Mutations in a nanobody designed against a nuclear transport factor 2 family protein

The starting design is a nanobody that sits across a helix and neighbouring loops of a nuclear transport factor 2 family protein from Thermoleophilia. All structures and binding outcomes here are computed, and none has been tested by experiment. Residues are numbered sequentially along each chain, without an antibody numbering scheme.

Target sequence: MGAHLDHIRSYYEALNTGDADLVASHFTDDATHFYTRLGPHRGREIADNAKWGVEVADGQWWMEHGIESGDEAVIEWTMTWRDPKSGEKRLNRGTEWFRLDADGKITEIRAYHHGDPKNPQGDLIGFDHEDRGYTMMKDWKPPR

Starting nanobody: EVQLVESGGGLVQAGGSLRLSCVASGISAELLFIAWYRQPPGNERDWVATISRSYGNYADSVKGRFTVSRDNAKNTLYLQMNSLEPEDTATYYCWDWLLDIWGQGTLVTVSS

Backbone model:
């Protein structure tokens, strides 16, 4: 695992703590996080919105696999969270692409969520996630 | 059953202002992460603005003219639209990112 993937793993660990200062320490002040279903968030907003997701929905991110090359990296992620109305446990899968600067700070995140309403988790058809060691709902233990 | 209901649309002359409301029911608005979208006649829904707990973000086409805010005591989120232009004519929707629910929309028509 390269230095960029180590930094990105630390970023995901920080997200899961809900500590916005710790999250913000991983990216530049003008870093931009792009989404498929929201407009982009920039700088401190990224960290504060992540903190909100942990507070409201017990959100947790799992870094399943990653590859890095040059100033870029890509990871497969799993996210678990609770519906804040019903309390139901939810799971989503996706990918995030990262760009990093010469100092190793994240400058850009592109989050790709699967958008098919008939497959809201985004599971791959014909892929045995459990047998391949991916995070399953049963592996989630709420923070603390 | 969580619902979002938009209101405040109508006919306004270019240069005018409107304030749209998105009233939440079945959940506290402070738990909502709302984006405003608009659908011009015959076109796709376009992102307009997002309001998180602490921040508002805007499409370039509306920056400086539109502002988002929330009033948790009224369980309501707002889109203040100033200096309206005919290109702002659309049905405006609020959408919650976390629950993936849409309101029914409110029509804004900006005349020359």
């Amino acid at each position: 695992m390269g230095a960029h993937l180590d930094h990105i793993r630390s970023y995901y660990e920080a997200l899961n703590t809900g500590d916005a200062d710790l999250v913000a320490s991983h990216f530049t002040d003008d870093a931009t996080h792009f989404y498929t279903r929201l407009g982009p968030h920039r700088g401190r907003e990224i960290a504060d919105n992540a903190k909100w997701g942990v507070e409201v929905a017990d959100g947790q991110w799992w870094m399943e696999h990653g590859i890095e090359s040059g100033d870029e990296a890509v990871i497969e992620w799993t996210m678990t969270w609770r519906d804040p109305k019903s309390g139901e446990k939810r799971l989503n899968r996706g990918t995030e692409w990262f760009r990093l600067d010469a100092d190793g700070k994240i400058t850009e995140i592109r989050a790709y969520h699967h958008g098919d309403p008939k497959n809201p988790q985004g599971d791959l058809i014909g892929f045995d996630h459990e047998d391949r060691g991916y995070t399953m709902m049963k592996d989630w233990k709420p923070p603390r | 059953e969580v619902q979002l209901v938009e209101s405040g649309g109508g006919l306004v002359q270019a240069g005018g202002s409107l304030r749209l409301s998105c009233v939440a029911s079945g959940i506290s608005a402070e738990l909502l992460f709302i984006a405003w979208y608009r659908q011009p006649p015959g076109n796709e829904r376009d992102w307009v603005a997002t309001i998180s707990r602490s921040y508002g973000n805007y499409a370039d086409s509306v920056k400086g003219r539109f502002t988002v805010s929330r009033d948790n005591a009224k369980n309501t989120l707002y889109l203040q639209m100033n200096s309206l232009e005919p290109e702002d004519t659309a049905t405006y929707y609020c959408w919650d990112w976390l629950l993936d629910i849409w309101g029914q929309g409110t029509l804004v028509t900006v005349s020359s």

The binder's CDR1 and CDR2 face the target helix running through Glu45, Asn49 and Trp52. CDR3 reaches the target's Arg37, Leu38, Trp81 and Pro84, while framework Tyr37 and Trp47 meet the loop carrying the target's Arg37. Each step mutates the parent sequence, the best design so far, and is compared with it.

Were the binder to take on F33I + S52D + W97F, the predicted result would be a large loss of binding. No reliable pose emerges. In the parent, binder Phe33 and Trp97 both touch target Leu38, and Ser52 hydrogen-bonds to target Asn49. Shrinking both aromatics while adding a charge may disturb this cluster.

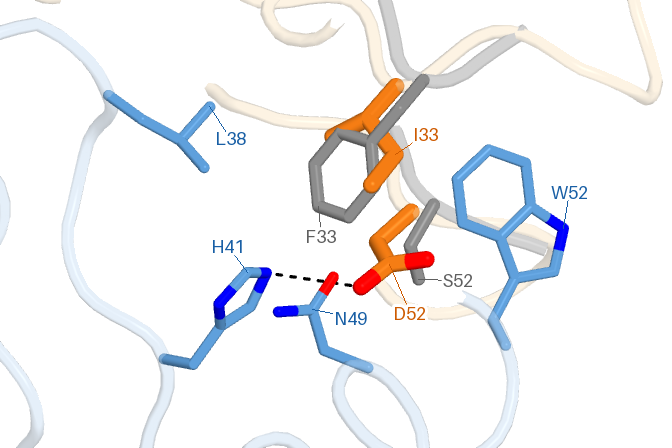
F33I and S52D near target Leu38, His41, Asn49 and Trp52, with old side chains gray, new ones orange and target residues blue. Here and below, any dashes link polar atoms that lie close in one sampled model; some don't hold up in repeat predictions, and the text doesn't count them.

The modelled interface after L99Y is plausibly more stable, and the variant becomes the parent sequence. Binder Leu99 rested against target Pro84. Tyrosine instead lies against target Asp83 and hydrogen-bonds to it and to the Lys85 backbone, so a ring with a polar tip appears to suit this site. The gain comes despite losing the salt bridge from binder Arg53 to target Glu55.

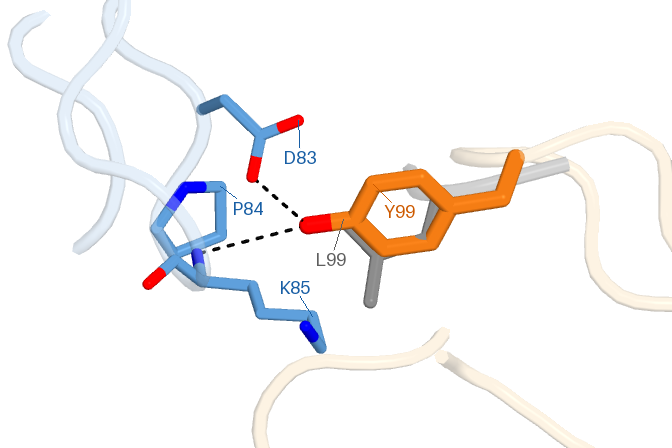
L99Y beside target Asp83, Pro84 and Lys85.

The E30R + S52Y + N57E variant is predicted to be a much weaker binder, with no dependable pose. Binder Glu30 only grazed target Trp52, but Ser52 and Asn57 both hydrogen-bonded to target Glu45. A bulky ring and a negative charge may fit poorly in their place.

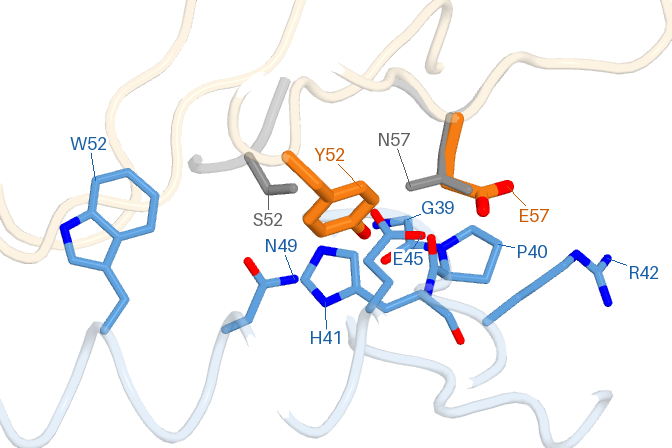
S52Y and N57E laid onto the parent's pose, near target Pro40, His41, Glu45, Asn49 and Trp52.

For G26S + Y55V + Y99W, the computed result is a loss in binding, and the pose shifts. Binder Ser26 loses the glycine's faint contact with target Lys85, while Val55 still touches target Glu45. Trp99 meets target Trp81 and Arg90 but gives up the tyrosine's hydrogen bonds, a likely contributor.

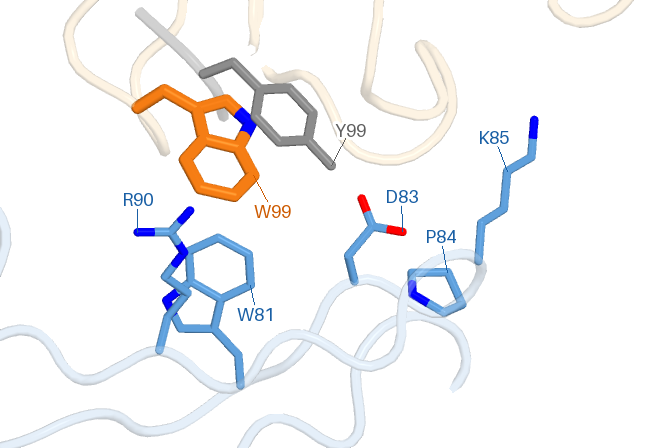
Y99W with target Trp81, Asp83, Pro84, Lys85 and Arg90.

Adopting I27W + F33I + Y55L would be expected to weaken binding. Binder Trp27 adds target Pro84 to its Lys85 contact, and Leu55 stays against target Glu45. Ile33 keeps target Leu38 and Trp52 but no longer reaches His41 or Asn49, and binder Asn57 loses its hydrogen bond to target Glu45.

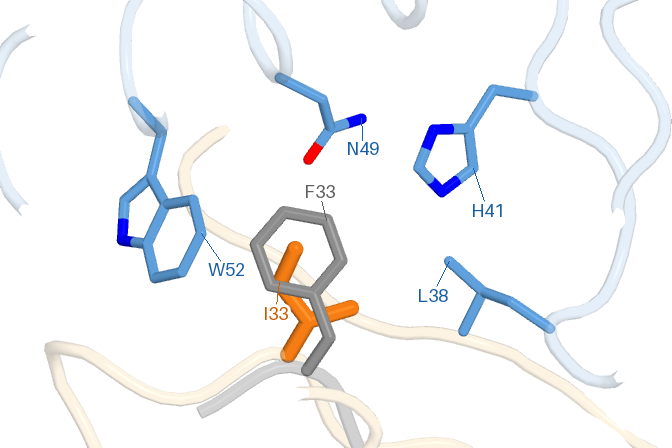
F33I among target Leu38, His41, Asn49 and Trp52.

After S54K + L98R, the interface is predicted to be far less stable, and no trustworthy pose is found. Binder Ser54 had no consistent contact, whereas Leu98 nestled against target Trp81 and Pro84. A charge on that nonpolar patch is a plausible cause.

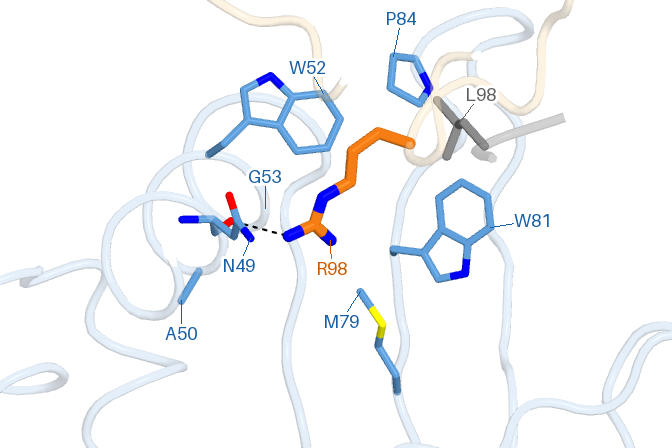
L98R near target Trp52, Met79, Trp81 and Pro84.

The F33T + S52N + G56S variant is the stronger binder by prediction and becomes the parent sequence. Binder Thr33 keeps only target Trp52 from the phenylalanine's contacts. Asn52 retains the hydrogen bond to target Asn49, drops the one to Glu45 and leans on Trp52, while Ser56 just brushes target Glu45. Binder Leu31 and Tyr55 gain hydrogen bonds to target Trp52 and His41, respectively. The loops may settle better against the helix, but no single mutation can be credited.

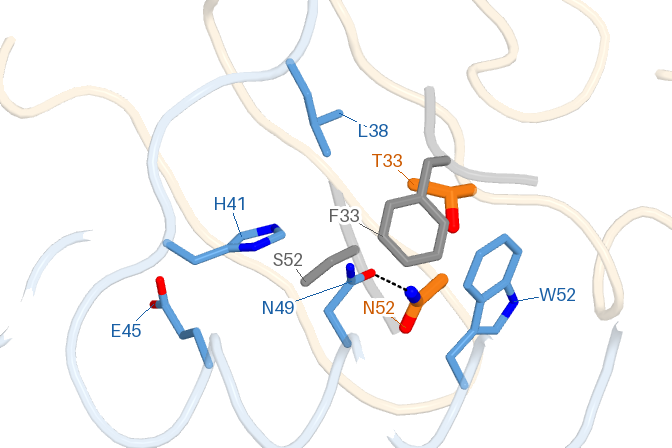
F33T and S52N with target Leu38, His41, Glu45, Asn49 and Trp52.

For L31F + S54R, predicted binding is roughly at parity with the parent, which is retained. Binder Phe31 repeats the leucine's contacts with target Trp52 and Val56. Arg54 reaches beyond target Asp48 to Trp52 and forms a salt bridge with Glu55, but it also approaches the positive Lys51, so attraction and repulsion may cancel.

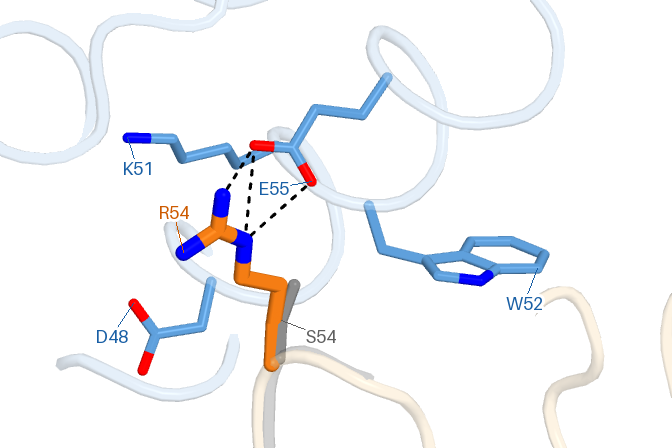
S54R beside target Asp48, Lys51, Trp52 and Glu55.

Were the binder to carry T33I + W97F, the model indicates a loss of binding. Binder Ile33 touches target Trp52, as threonine did. Phe97 keeps target Leu38 and gains a backbone hydrogen bond to Arg37, but lets go of Tyr35, Asn49 and Trp52. Either mutation could be responsible.

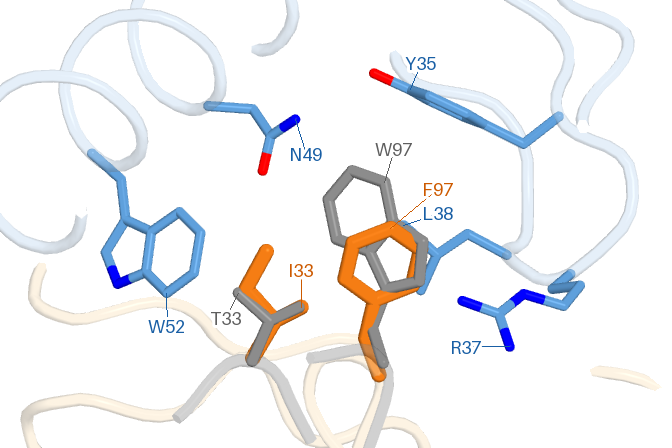
W97F and T33I with target Tyr35, Arg37, Leu38, Asn49 and Trp52.

The computed interface after T33I + D100E is plausibly less stable. Binder Ile33 again touches target Trp52, and Glu100 preserves the salt bridge to target Arg37. However, binder Leu31 and Asn52 lose their hydrogen bonds to the helix. Isoleucine, lacking threonine's hydroxyl, may unsettle its neighbours, though it is not tested alone.

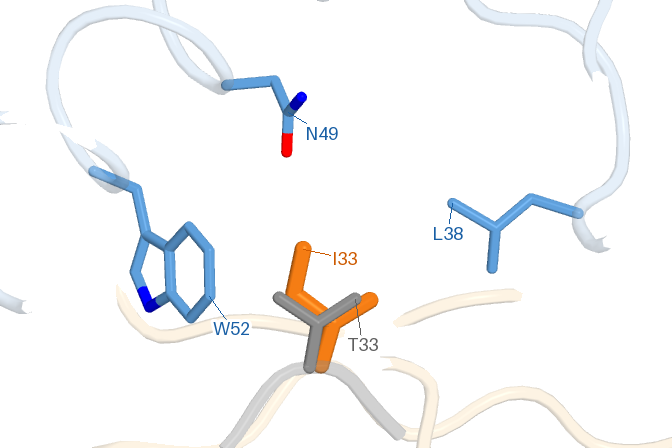
T33I near target Leu38, Asn49 and Trp52.

The N57D variant is predicted to bind far more weakly. Binder Asn57 hydrogen-bonded to target Glu45 and the Pro40 backbone. Aspartate has nearly the same shape, but cannot donate hydrogen bonds and places a negative charge beside that glutamate. This probably explains the loss and fits the earlier result for the variant containing N57E.

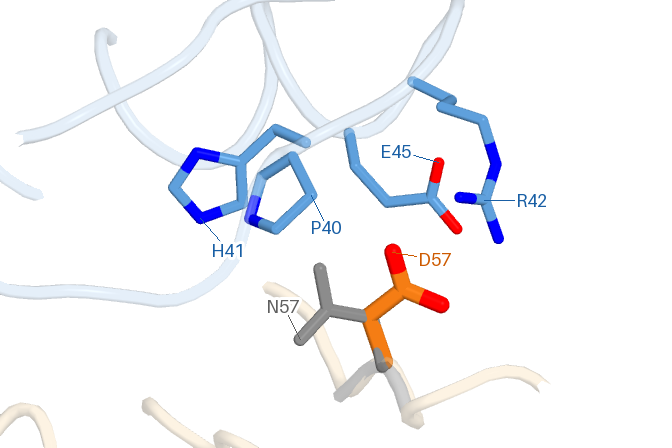
N57D with target Pro40, His41, Arg42 and Glu45.

For L31R, the modelled result is a loss in binding relative to the parent. Binder Leu31 lay against target Val56 and made a backbone hydrogen bond to Trp52. Arginine only skims these residues and Pro84. Since phenylalanine kept both contacts, the position seems to prefer a hydrophobic side chain.

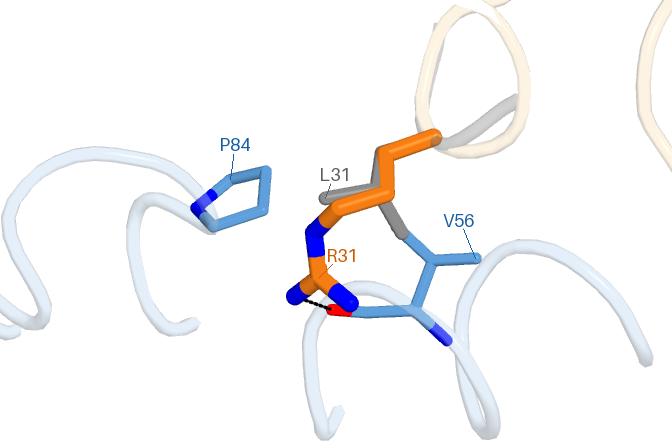
L31R near target Val56 and Pro84.

Introducing L98F would leave predicted binding about unchanged, and the parent stays. Binder Phe98 keeps the leucine's contacts with target Trp81 and Pro84 and adds Trp52, Val56 and Ala57. The patch evidently accepts either hydrophobic residue, but the contacts do not explain why wider coverage brings no gain.

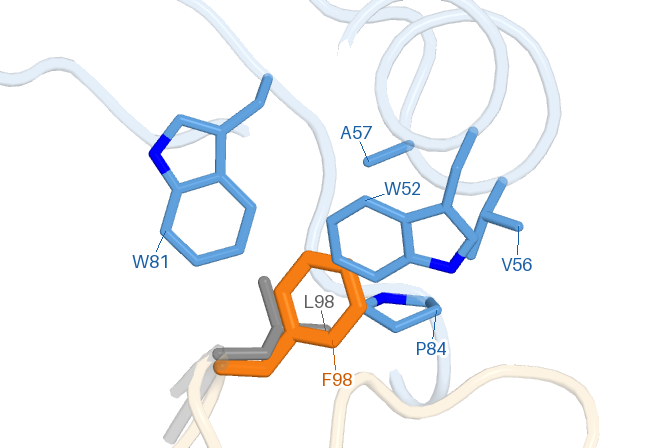
L98F among target Trp52, Val56, Ala57, Trp81 and Pro84.

After T33I + S54K + W97F, the modelled interface is much less stable. Binder Lys54 forms a salt bridge with target Asp48, and Ile33 adds target Leu38, but Phe97 retains only Leu38. Binder Leu31 and Asn52 both lose contacts with target Trp52, and Tyr55 trades its hydrogen bond to target His41 for one to Asp48. The looser hold on target Trp52 may outweigh the new charge pair.

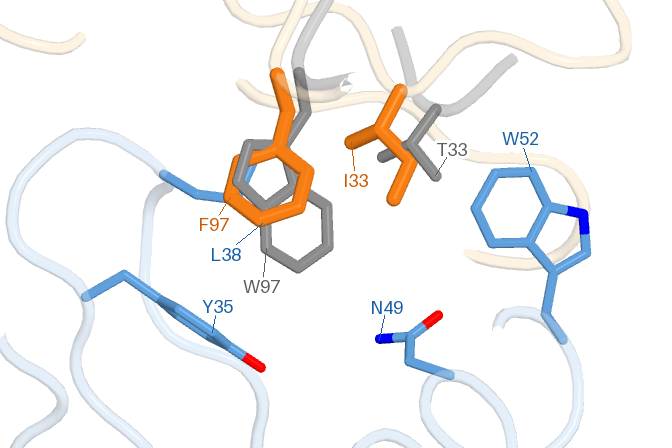
W97F and T33I beside target Tyr35, Leu38, Asn49 and Trp52.

The S54G + Y99E variant is expected to be a far weaker binder and has no reliable pose. Glycine removes the side chain that touched target Asp48. Glutamate replaces the hydrogen-bonding binder Tyr99 with a negative charge that would probably repel target Asp83.

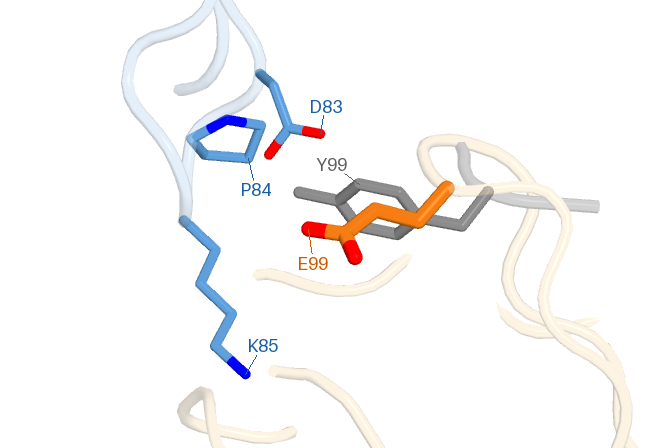
Y99E near target Asp83, Pro84 and Lys85.

For L32A + T33N, predicted binding falls below the parent's. Binder Ala32, like the leucine, scarcely meets target Trp52. Asn33 keeps the threonine's contact with target Trp52 and adds a hydrogen bond to Asn49, while binder Trp97 loses target Tyr35. These changes do not clearly account for the outcome.

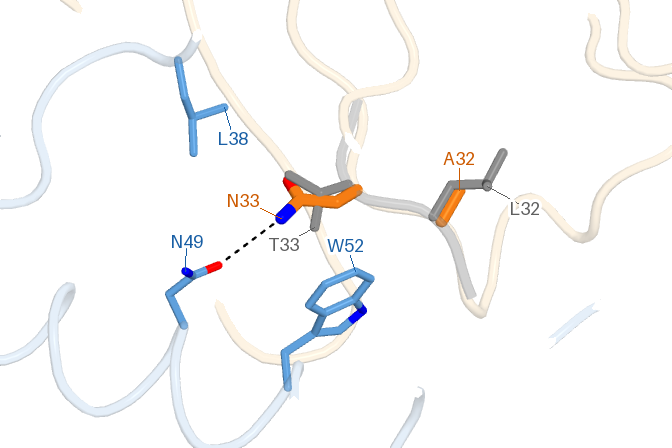
T33N and L32A with target Leu38, Asn49 and Trp52.

Were the binder to take on S54F + W97F, the predicted result would be an improvement in binding, and both mutations are kept. Binder Ser54 touched only target Asp48, whereas Phe54 also covers Lys51, Trp52 and Glu55, reaching as far as arginine did without its charge. Phe97 gives up target Tyr35 and Asn49 but holds Leu38 and Trp52, and binder Tyr55 gains a hydrogen bond to target Asn49. Every earlier variant with W97F also carried Ile33, so those losses need not reflect on phenylalanine. Neither mutation is isolated here.

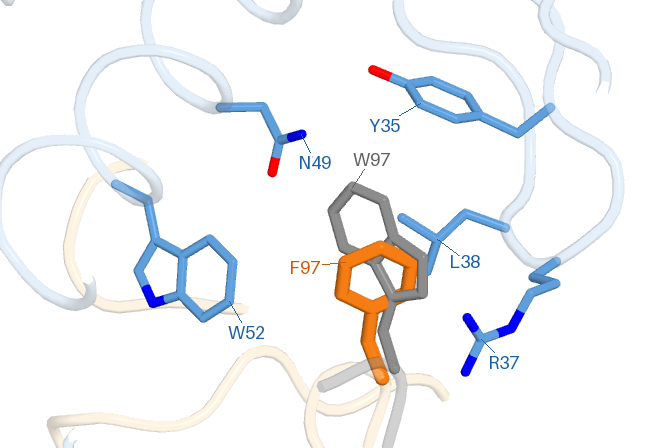
W97F with target Tyr35, Arg37, Leu38, Asn49 and Trp52.

This variant, F33T + S52N + S54F + G56S + W97F + L99Y relative to the start, is the best overall. It has a confidently modelled interface and is predicted to bind far better than the starting design.

Final nanobody: EVQLVESGGGLVQAGGSLRLSCVASGISAELLTIAWYRQPPGNERDWVATINRFYSNYADSVKGRFTVSRDNAKNTLYLQMNSLEPEDTATYYCWDFLYDIWGQGTLVTVSS

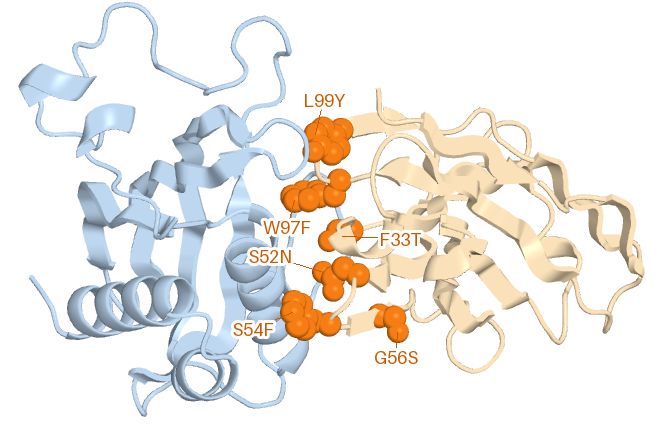
The final complex, with the target pale blue, the binder pale orange and side chains that differ from the start as orange spheres.

Against this target, the predictions favor a binder that surrounds the target's Trp52 with uncharged side chains: a hydrophobic residue at 31, Thr33, Asn52, Phe54, an aromatic at 97, and leucine or phenylalanine at 98, which also covers target Trp81 and Pro84. Binder Trp95 and the aromatic at 97 rest on target Leu38. At the polar sites they favor neutral hydrogen-bond donors, with binder Tyr55 at target His41 and Asn49, Asn57 at target Glu45, and Tyr99 at target Asp83. They disfavor an acid at binder position 57 and arginine at 31. On weaker evidence from combined mutations, they also disfavor isoleucine at 33, lysine at 54, arginine at 98 and glutamate at 99.